# A minibinder interface with YtxJ

## The starting design

The starting design was a 91-residue helical minibinder directed at the bacillithiol system redox-active protein YtxJ from Balneolaceae, possibly a single domain of it.

Target: MSIFKTLGNMFSTKMEVEENFGWHNISTPEEVTDVLAASNEKPQVIYKHSPTCAISYLALKNLEGISDDYRKKAEYHIIDVVGQRSLSNHISEKLAIRHESPQMFVIKEGEVIWNGSHHQVKSNVISELL

Starting binder: SNKSFSKAEKRRYFRMLKELLIEWRRQVRESPNPDPELIKILNKAIKMAEKEGSVEEAVALYDEAVAKGFSPETMPDLNLFFRLYFEILLN

Backbone model:
Amino acid sequence: MSIFKTLGNMFSTKMEVEENFGWHNISTPEEVTDVLAASNEKPQVIYKHSPTCAISYLALKNLEGISDDYRKKAEYHIIDVVGQRSLSNHISEKLAIRHESPQMFVIKEGEVIWNGSHHQVKSNVISELL
Amino acid sequence: SNKSFSKAEKRRYFRMLKELLIEWRRQVRESPNPDPELIKILNKAIKMAEKEGSVEEAVALYDEAVAKGFSPETMPDLNLFFRLYFEILLN
Repeated sequence: MSIFKTLGNMFSTKMEVEENFGWHNISTPEEVTDVLAASNEKPQVIYKHSPTCAISYLALKNLEGISDDYRKKAEYHIIDVVGQRSLSNHISEKLAIRHESPQMFVIKEGEVIWNGSHHQVKSNVISELL
Repeated sequence: SNKSFSKAEKRRYFRMLKELLIEWRRQVRESPNPDPELIKILNKAIKMAEKEGSVEEAVALYDEAVAKGFSPETMPDLNLFFRLYFEILLN
């Protein structure tokens, strides 16, 4: 049993997405295709999140700190790479970009215009591209 | 909704993390096959918690730990420590 359990129970350790941020959950390859198509009308962000990874928590909170002006300029999609390994692998194959976690893709006009992983997953990437 | 921590609460939580790390280090040292690389990471984590080190310092230590094979999958307790550390820093 974890020696940090008591302290962890004092903090929330549930799935930690901010409900008012506007994350869309992607669960199927067809939804990935839909996101790529939607990028012709509005920029799309796909974020691959690992709920068991401390670095992914840091990345998630940084992304959710984006200003409202930039948040509303794109649509945001989150994938649980632990629970949806096959979907995560599908994205790597479809986009021809090696799987990493955490990982983010910024997509415009059907093209990935930026991708990054680990410490590169930050809200300032979005604000600089959009 | 908002769970912002006061400065006093953050100091208390960092102290609690330090004490738990010291106890974990004792357990490792007393185990049949102490892992010297894990002890090095725990020593650094104790010093970091004591000085309330930054997000950048914590990320660097996390990366060092993973490079030594202490990933979330192989060492879930260390990953939980880092998760709690980030939660204290960010709230």

Binder helices 1 and 4 enclosed a hydrophobic stretch near the target's N-terminus, including F4, L7 and F11. Helices 3 and 4 met a second target patch formed by A54, I55, Y57 and L58, with target H119 alongside. All structures and binding changes described here were computed, and none was confirmed by measurement.

## Helix 4 and the target's N-terminal region

In trial 1, variant D77E+R83I+E87P had far lower predicted affinity than the starting design. In helix 4, position 77 lost its hydrogen bond to target S2, position 83 its salt bridge to target E16, and position 87 its contact with target F11. Proline lacks a backbone amide hydrogen and may also have disturbed the helix.

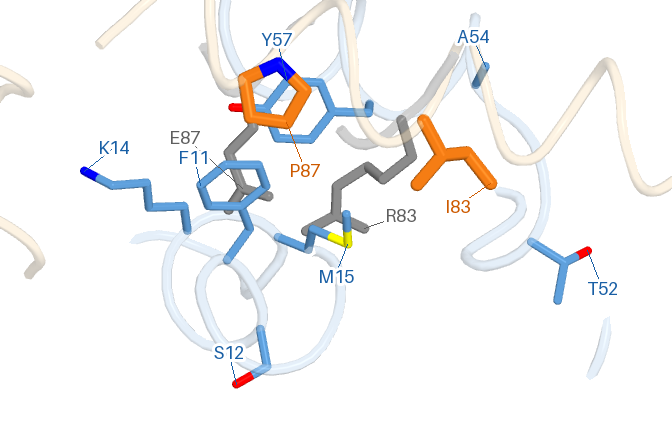
R83I and E87P near target F11, M15, A54 and Y57, with old side chains gray, new ones orange and target residues blue. Dashes in these pictures mark polar contacts in a single prediction; some don't hold up in repeat predictions, and the text doesn't count them.

Trial 2, W24Y+L80M, probably made no real difference to predicted affinity. Tyrosine in helix 1 still covered target I3 and F4, and methionine in helix 4 still met target F4. Both changes preserved largely nonpolar contacts, and the starting design remained the current lead.

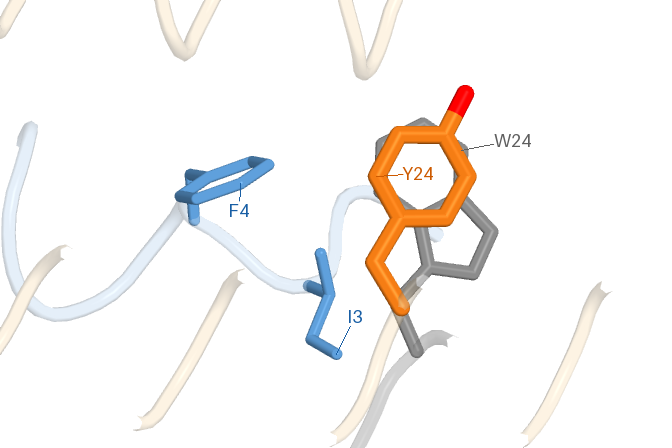
W24Y beside target I3 and F4.

Under R83K+E87V, in trial 3, predicted affinity went up, and both changes were carried forward. Lysine gave up the salt bridge but reached target M15 and hydrogen-bonded to the backbone of target P51. Valine kept target F11 and Y57 and added K14 and M15, a mostly nonpolar setting that plausibly suited it better than glutamate. Binder K3, F5 and N91 also engaged target K14.

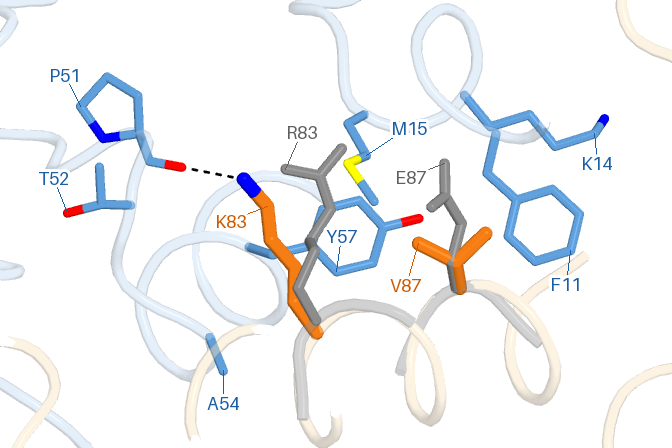
R83K and E87V among target F11, K14, M15, P51 and Y57.

Following Q27E+D77E+L80K, in trial 4, modelled binding was essentially unchanged from the current lead. E77 kept the hydrogen bond to target S2 and reached target I3 and F4, while K80 moved from target F4 to S2. Position 27 in helix 1 lost a marginal contact with target I3. Gains and losses may have cancelled.

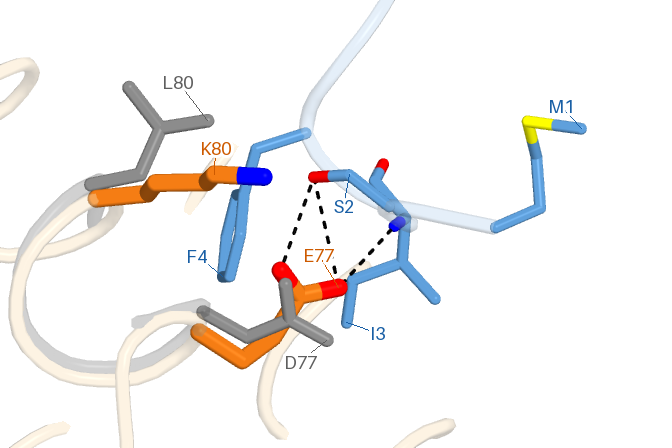
D77E and L80K beside target S2, I3 and F4.

In trial 5, variant L80K+K83I had predicted affinity similar to the current lead's, and was not retained. Lysine lay against target F4, presumably through its aliphatic stem. Isoleucine kept target M15 and A54 and added C53, but lost Y57 and the hydrogen bond to target P51.

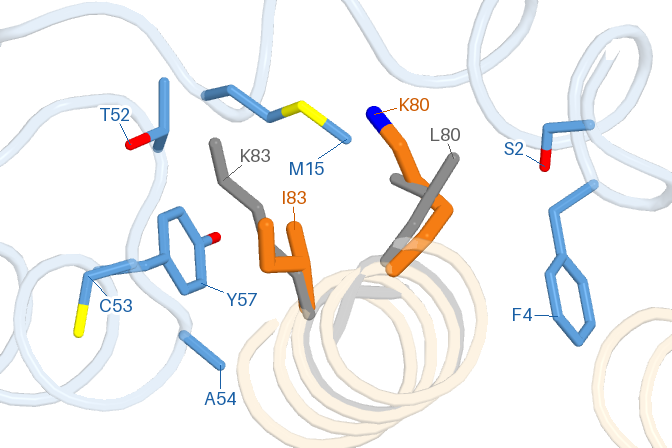
K83I and L80K with target F4, M15, C53, A54 and Y57.

## The binder's N-terminal loop and the central contacts

Trial 6, N2S+M16E+Q27E, probably left predicted affinity where it was. The binder's N-terminal loop lost a hydrogen bond to target E18, position 16 in helix 1 still only grazed target L7, and position 27 drew away from target I3. These peripheral contacts appeared to contribute little.

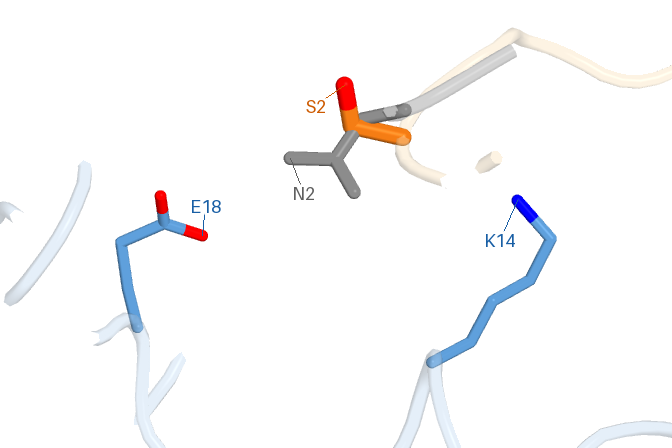
N2S near target K14 and E18.

Under F5M+F82M+V87L, in trial 7, predicted affinity went down. M5 and L87 both kept target F11 but lost target K14, as did binder K3 and N91. Position 82 in helix 4 remained at the edge of target A54. Looser packing around target K14 was a plausible cause.

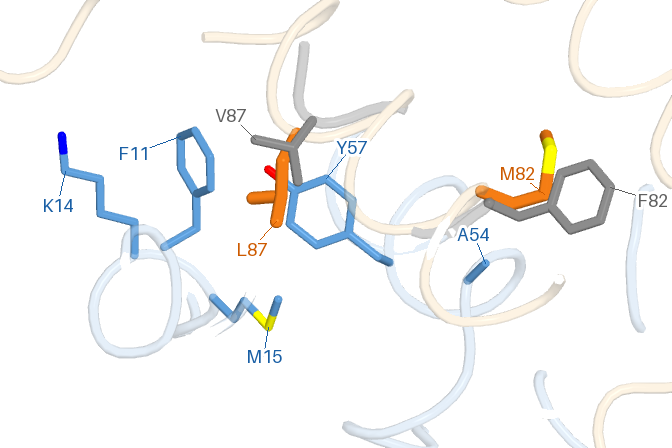
V87L and F82M with target F11, K14, M15, A54 and Y57.

Following Y62N+L80Q+K83N, in trial 8, modelled binding stayed about the same. N62 in helix 3 still met target I55, and Q80 target F4. N83 kept target M15 and A54 while losing Y57 and the bond to P51. These binder positions seemed to tolerate polar side chains.

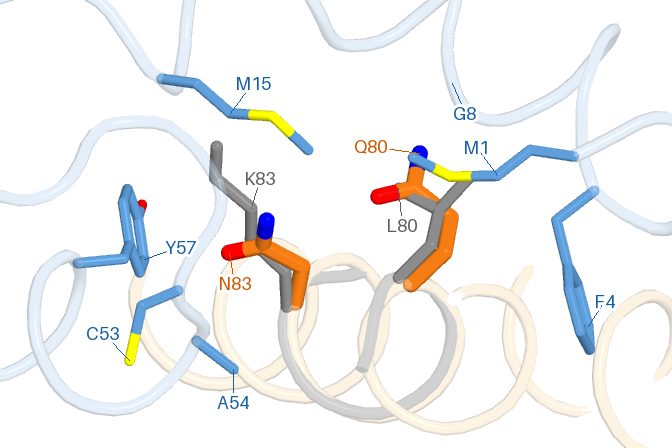
K83N and L80Q with target F4, M15, A54 and Y57.

In trial 9, variant E23N+V59Q+L84A had far lower predicted affinity. L84 in helix 4 had spanned target F4, L7, G8, F11 and M15, whereas alanine reached only L7 and F11, probably leaving a central gap. N23 in helix 1 loosened its contact with target I3, and a new hydrogen bond from Q59 in helix 3 to target H119 did not compensate.

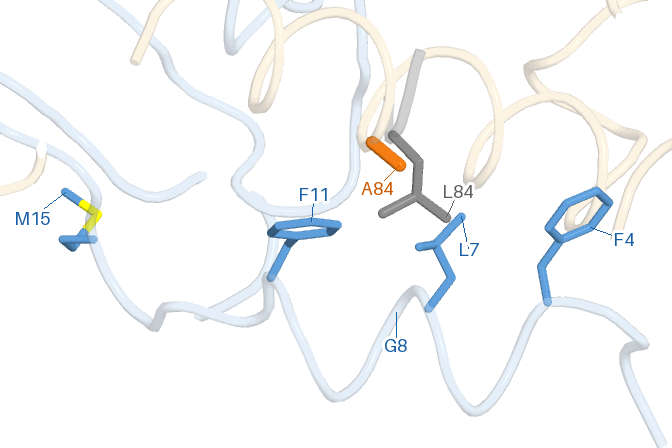
L84A against target F4, L7, G8, F11 and M15.

Trial 10, L80A+V87F, was a probable loss in predicted affinity. Both positions kept their target partners, but binder K3 and F5 lost target K14. As with leucine, a residue larger than valine at 87 may have displaced the N-terminal loop, although neither was tested alone.

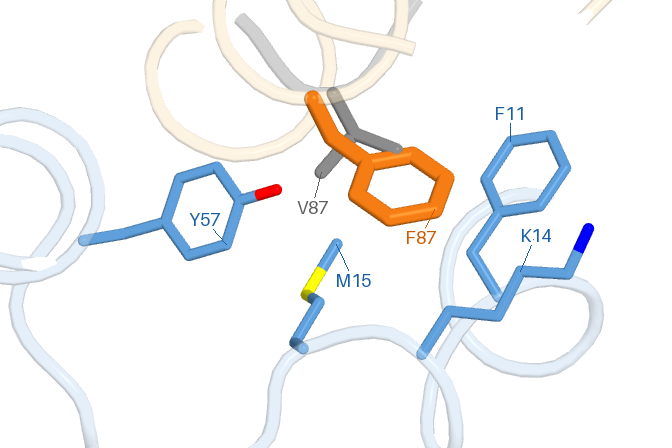
V87F among target F11, K14, M15 and Y57.

## The second patch and the interface rim

Under F86M+I88M+L90D, in trial 11, predicted affinity fell steeply. At the end of helix 4, M86 lost target I55, M88 kept target F11, and D90 exchanged packing against target K61 for a hydrogen bond to target Y57. A flexible methionine probably covered this nonpolar patch less well than a phenyl ring.

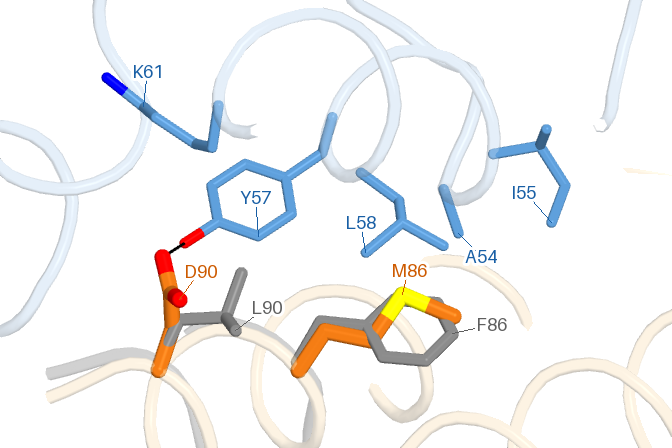
F86M and L90D with target A54, I55, Y57, L58 and K61.

Following F5W+V59H+N79V, in trial 12, modelled binding was severely impaired. Tryptophan retained target F11 and K14, and histidine settled against target I55 and H119. In helix 4, V79 touched target C53 but could not reproduce asparagine's hydrogen bonds to the backbone of target T52 and A54, which was perhaps the main cost.

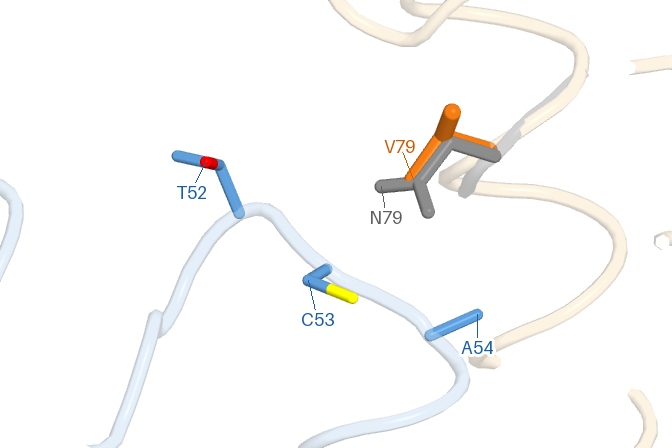
N79V beside target T52, C53 and A54.

In trial 13, variant Y13H+Q27T+D77E had much lower predicted affinity. H13 in helix 1 kept target F11 but lost M10, T27 left target I3, and E77 traded its bond to target S2 for contact with M1. Since D77E and a change at 27 had been tolerated in trial 4, the smaller, more polar ring at 13 was the likelier cause.

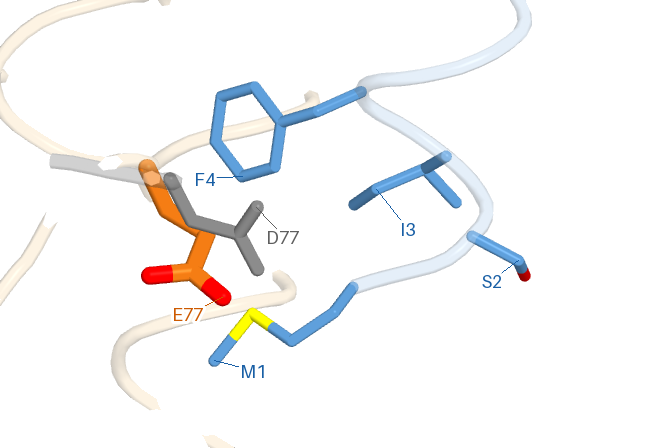
D77E near target M1, S2, I3 and F4.

Trial 14, M16L+F81Y+F86N, came out as a large loss in predicted affinity. L16 lost a slight contact with target L7, and Y81 in helix 4 still met target F4. N86 kept target Y57 and L58 but left A54 and I55, again suggesting that this patch needed a broad hydrophobic side chain.

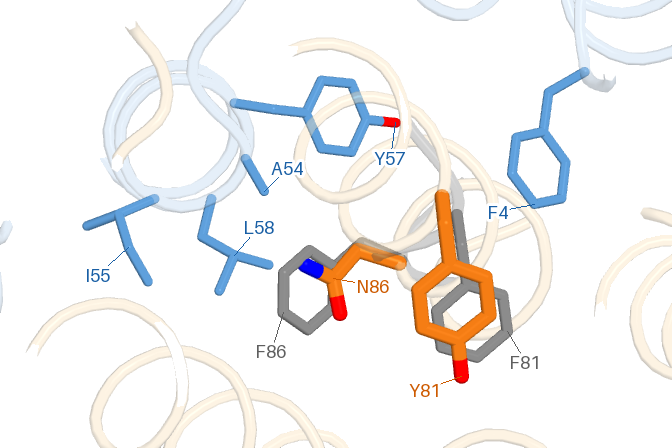
F86N and F81Y with target F4, A54, I55, Y57 and L58.

Under F5M+D63E+L90F, in trial 15, predicted affinity dropped sharply. M5 again lost target K14, while F90 kept target K61. In helix 3, the longer E63 lost aspartate's hydrogen bond to target H119, suggesting that reach mattered as well as charge. The costs could not be separated.

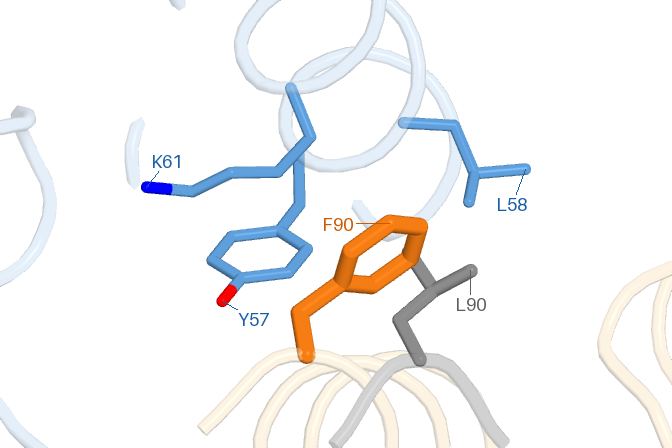
L90F beside target Y57, L58 and K61.

## The hydrophobic core and its flanks

Following L80K+L84K, in trial 16, modelled binding was impaired. Both positions lost target F4, and K84 also left target G8 and M15, despite hydrogen-bonding to the backbone of target F11. L80K had been tolerated earlier, so a charge at the central position 84 was probably responsible.

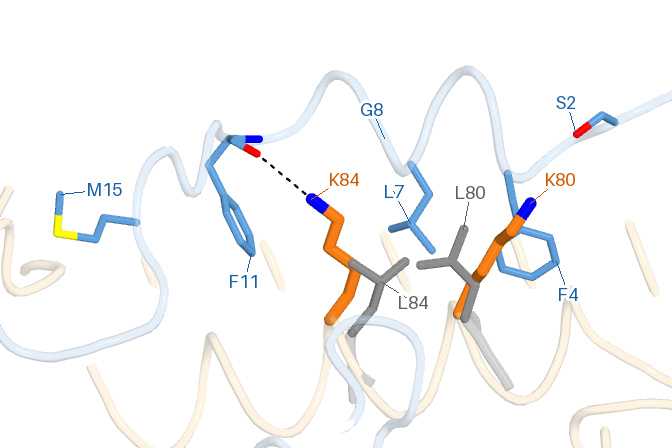
L84K and L80K with target F4, L7, G8, F11 and M15.

In trial 17, variant N2S+P76R+K83I had higher predicted affinity and became the current lead. Isoleucine lost the bond to target P51 but nestled against target M15, T52, C53, A54 and Y57, more broadly than in trial 5. Neither S2 nor R76, in helix 4, held a steady target contact. Better nonpolar packing may have helped, but K83I and N2S had each appeared in neutral trials, so the contacts did not settle the cause.

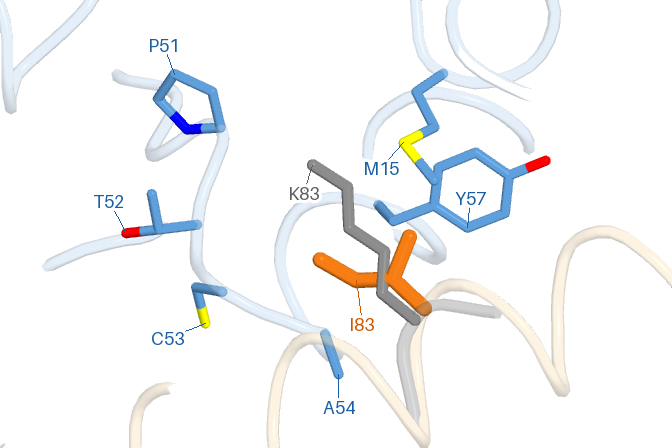
K83I among target M15, P51, T52, C53, A54 and Y57.

Trial 18, Y13D+L20V+Q27H, amounted to a large predicted loss against the new lead. In helix 1, D13 lost both target M10 and F11, V20 shifted from target F4 to L7, and H27 met target M1. Binder L17 also lost target F4 and L7. The helix probably needed its bulky side chains to cover this hydrophobic face.

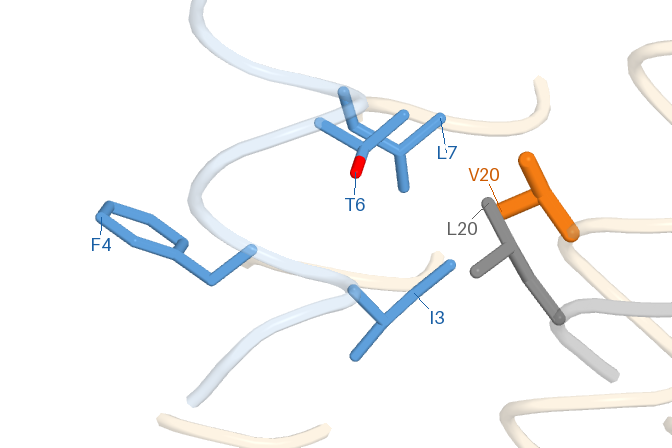
L20V beside target I3, F4, T6 and L7.

## What the target asks of a binder

The best design came from trial 17 and carried N2S+P76R+R83I+E87V relative to the start. Its predicted binding was far better than the starting design's, and its interface was modelled with confidence.

Final binder: SSKSFSKAEKRRYFRMLKELLIEWRRQVRESPNPDPELIKILNKAIKMAEKEGSVEEAVALYDEAVAKGFSPETMRDLNLFFILYFVILLN

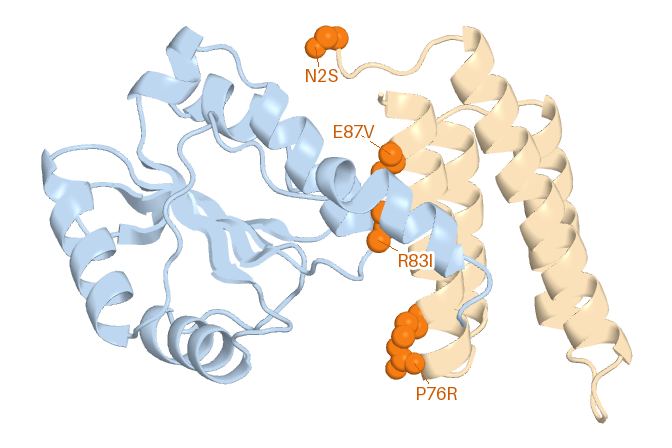
The final complex, with the target pale blue, the binder pale orange and side chains that differ from the start as orange spheres.

Because changes were always made in combination, preferences at single positions remain inferences. The predictions favored hydrophobic coverage of target F4, L7, M10 and F11, supplied by binder L84, Y13, L17 and L20. They favored compact valine at binder 87, with binder F5 against target F11 and K14, and phenylalanine at binder 86 over target A54, Y57 and L58. The polar contacts worth keeping appeared to be binder N79 to the target backbone at A54 and binder D63 to target H119.

Isoleucine served at binder 83, although lysine and asparagine were tolerated, and binder positions 2, 27 and 80 appeared permissive. The predictions disfavored proline or larger side chains at 87, alanine or lysine at 84, loss of the aromatic residues Y13 and F86, and new hydrogen bonds gained at the expense of central packing.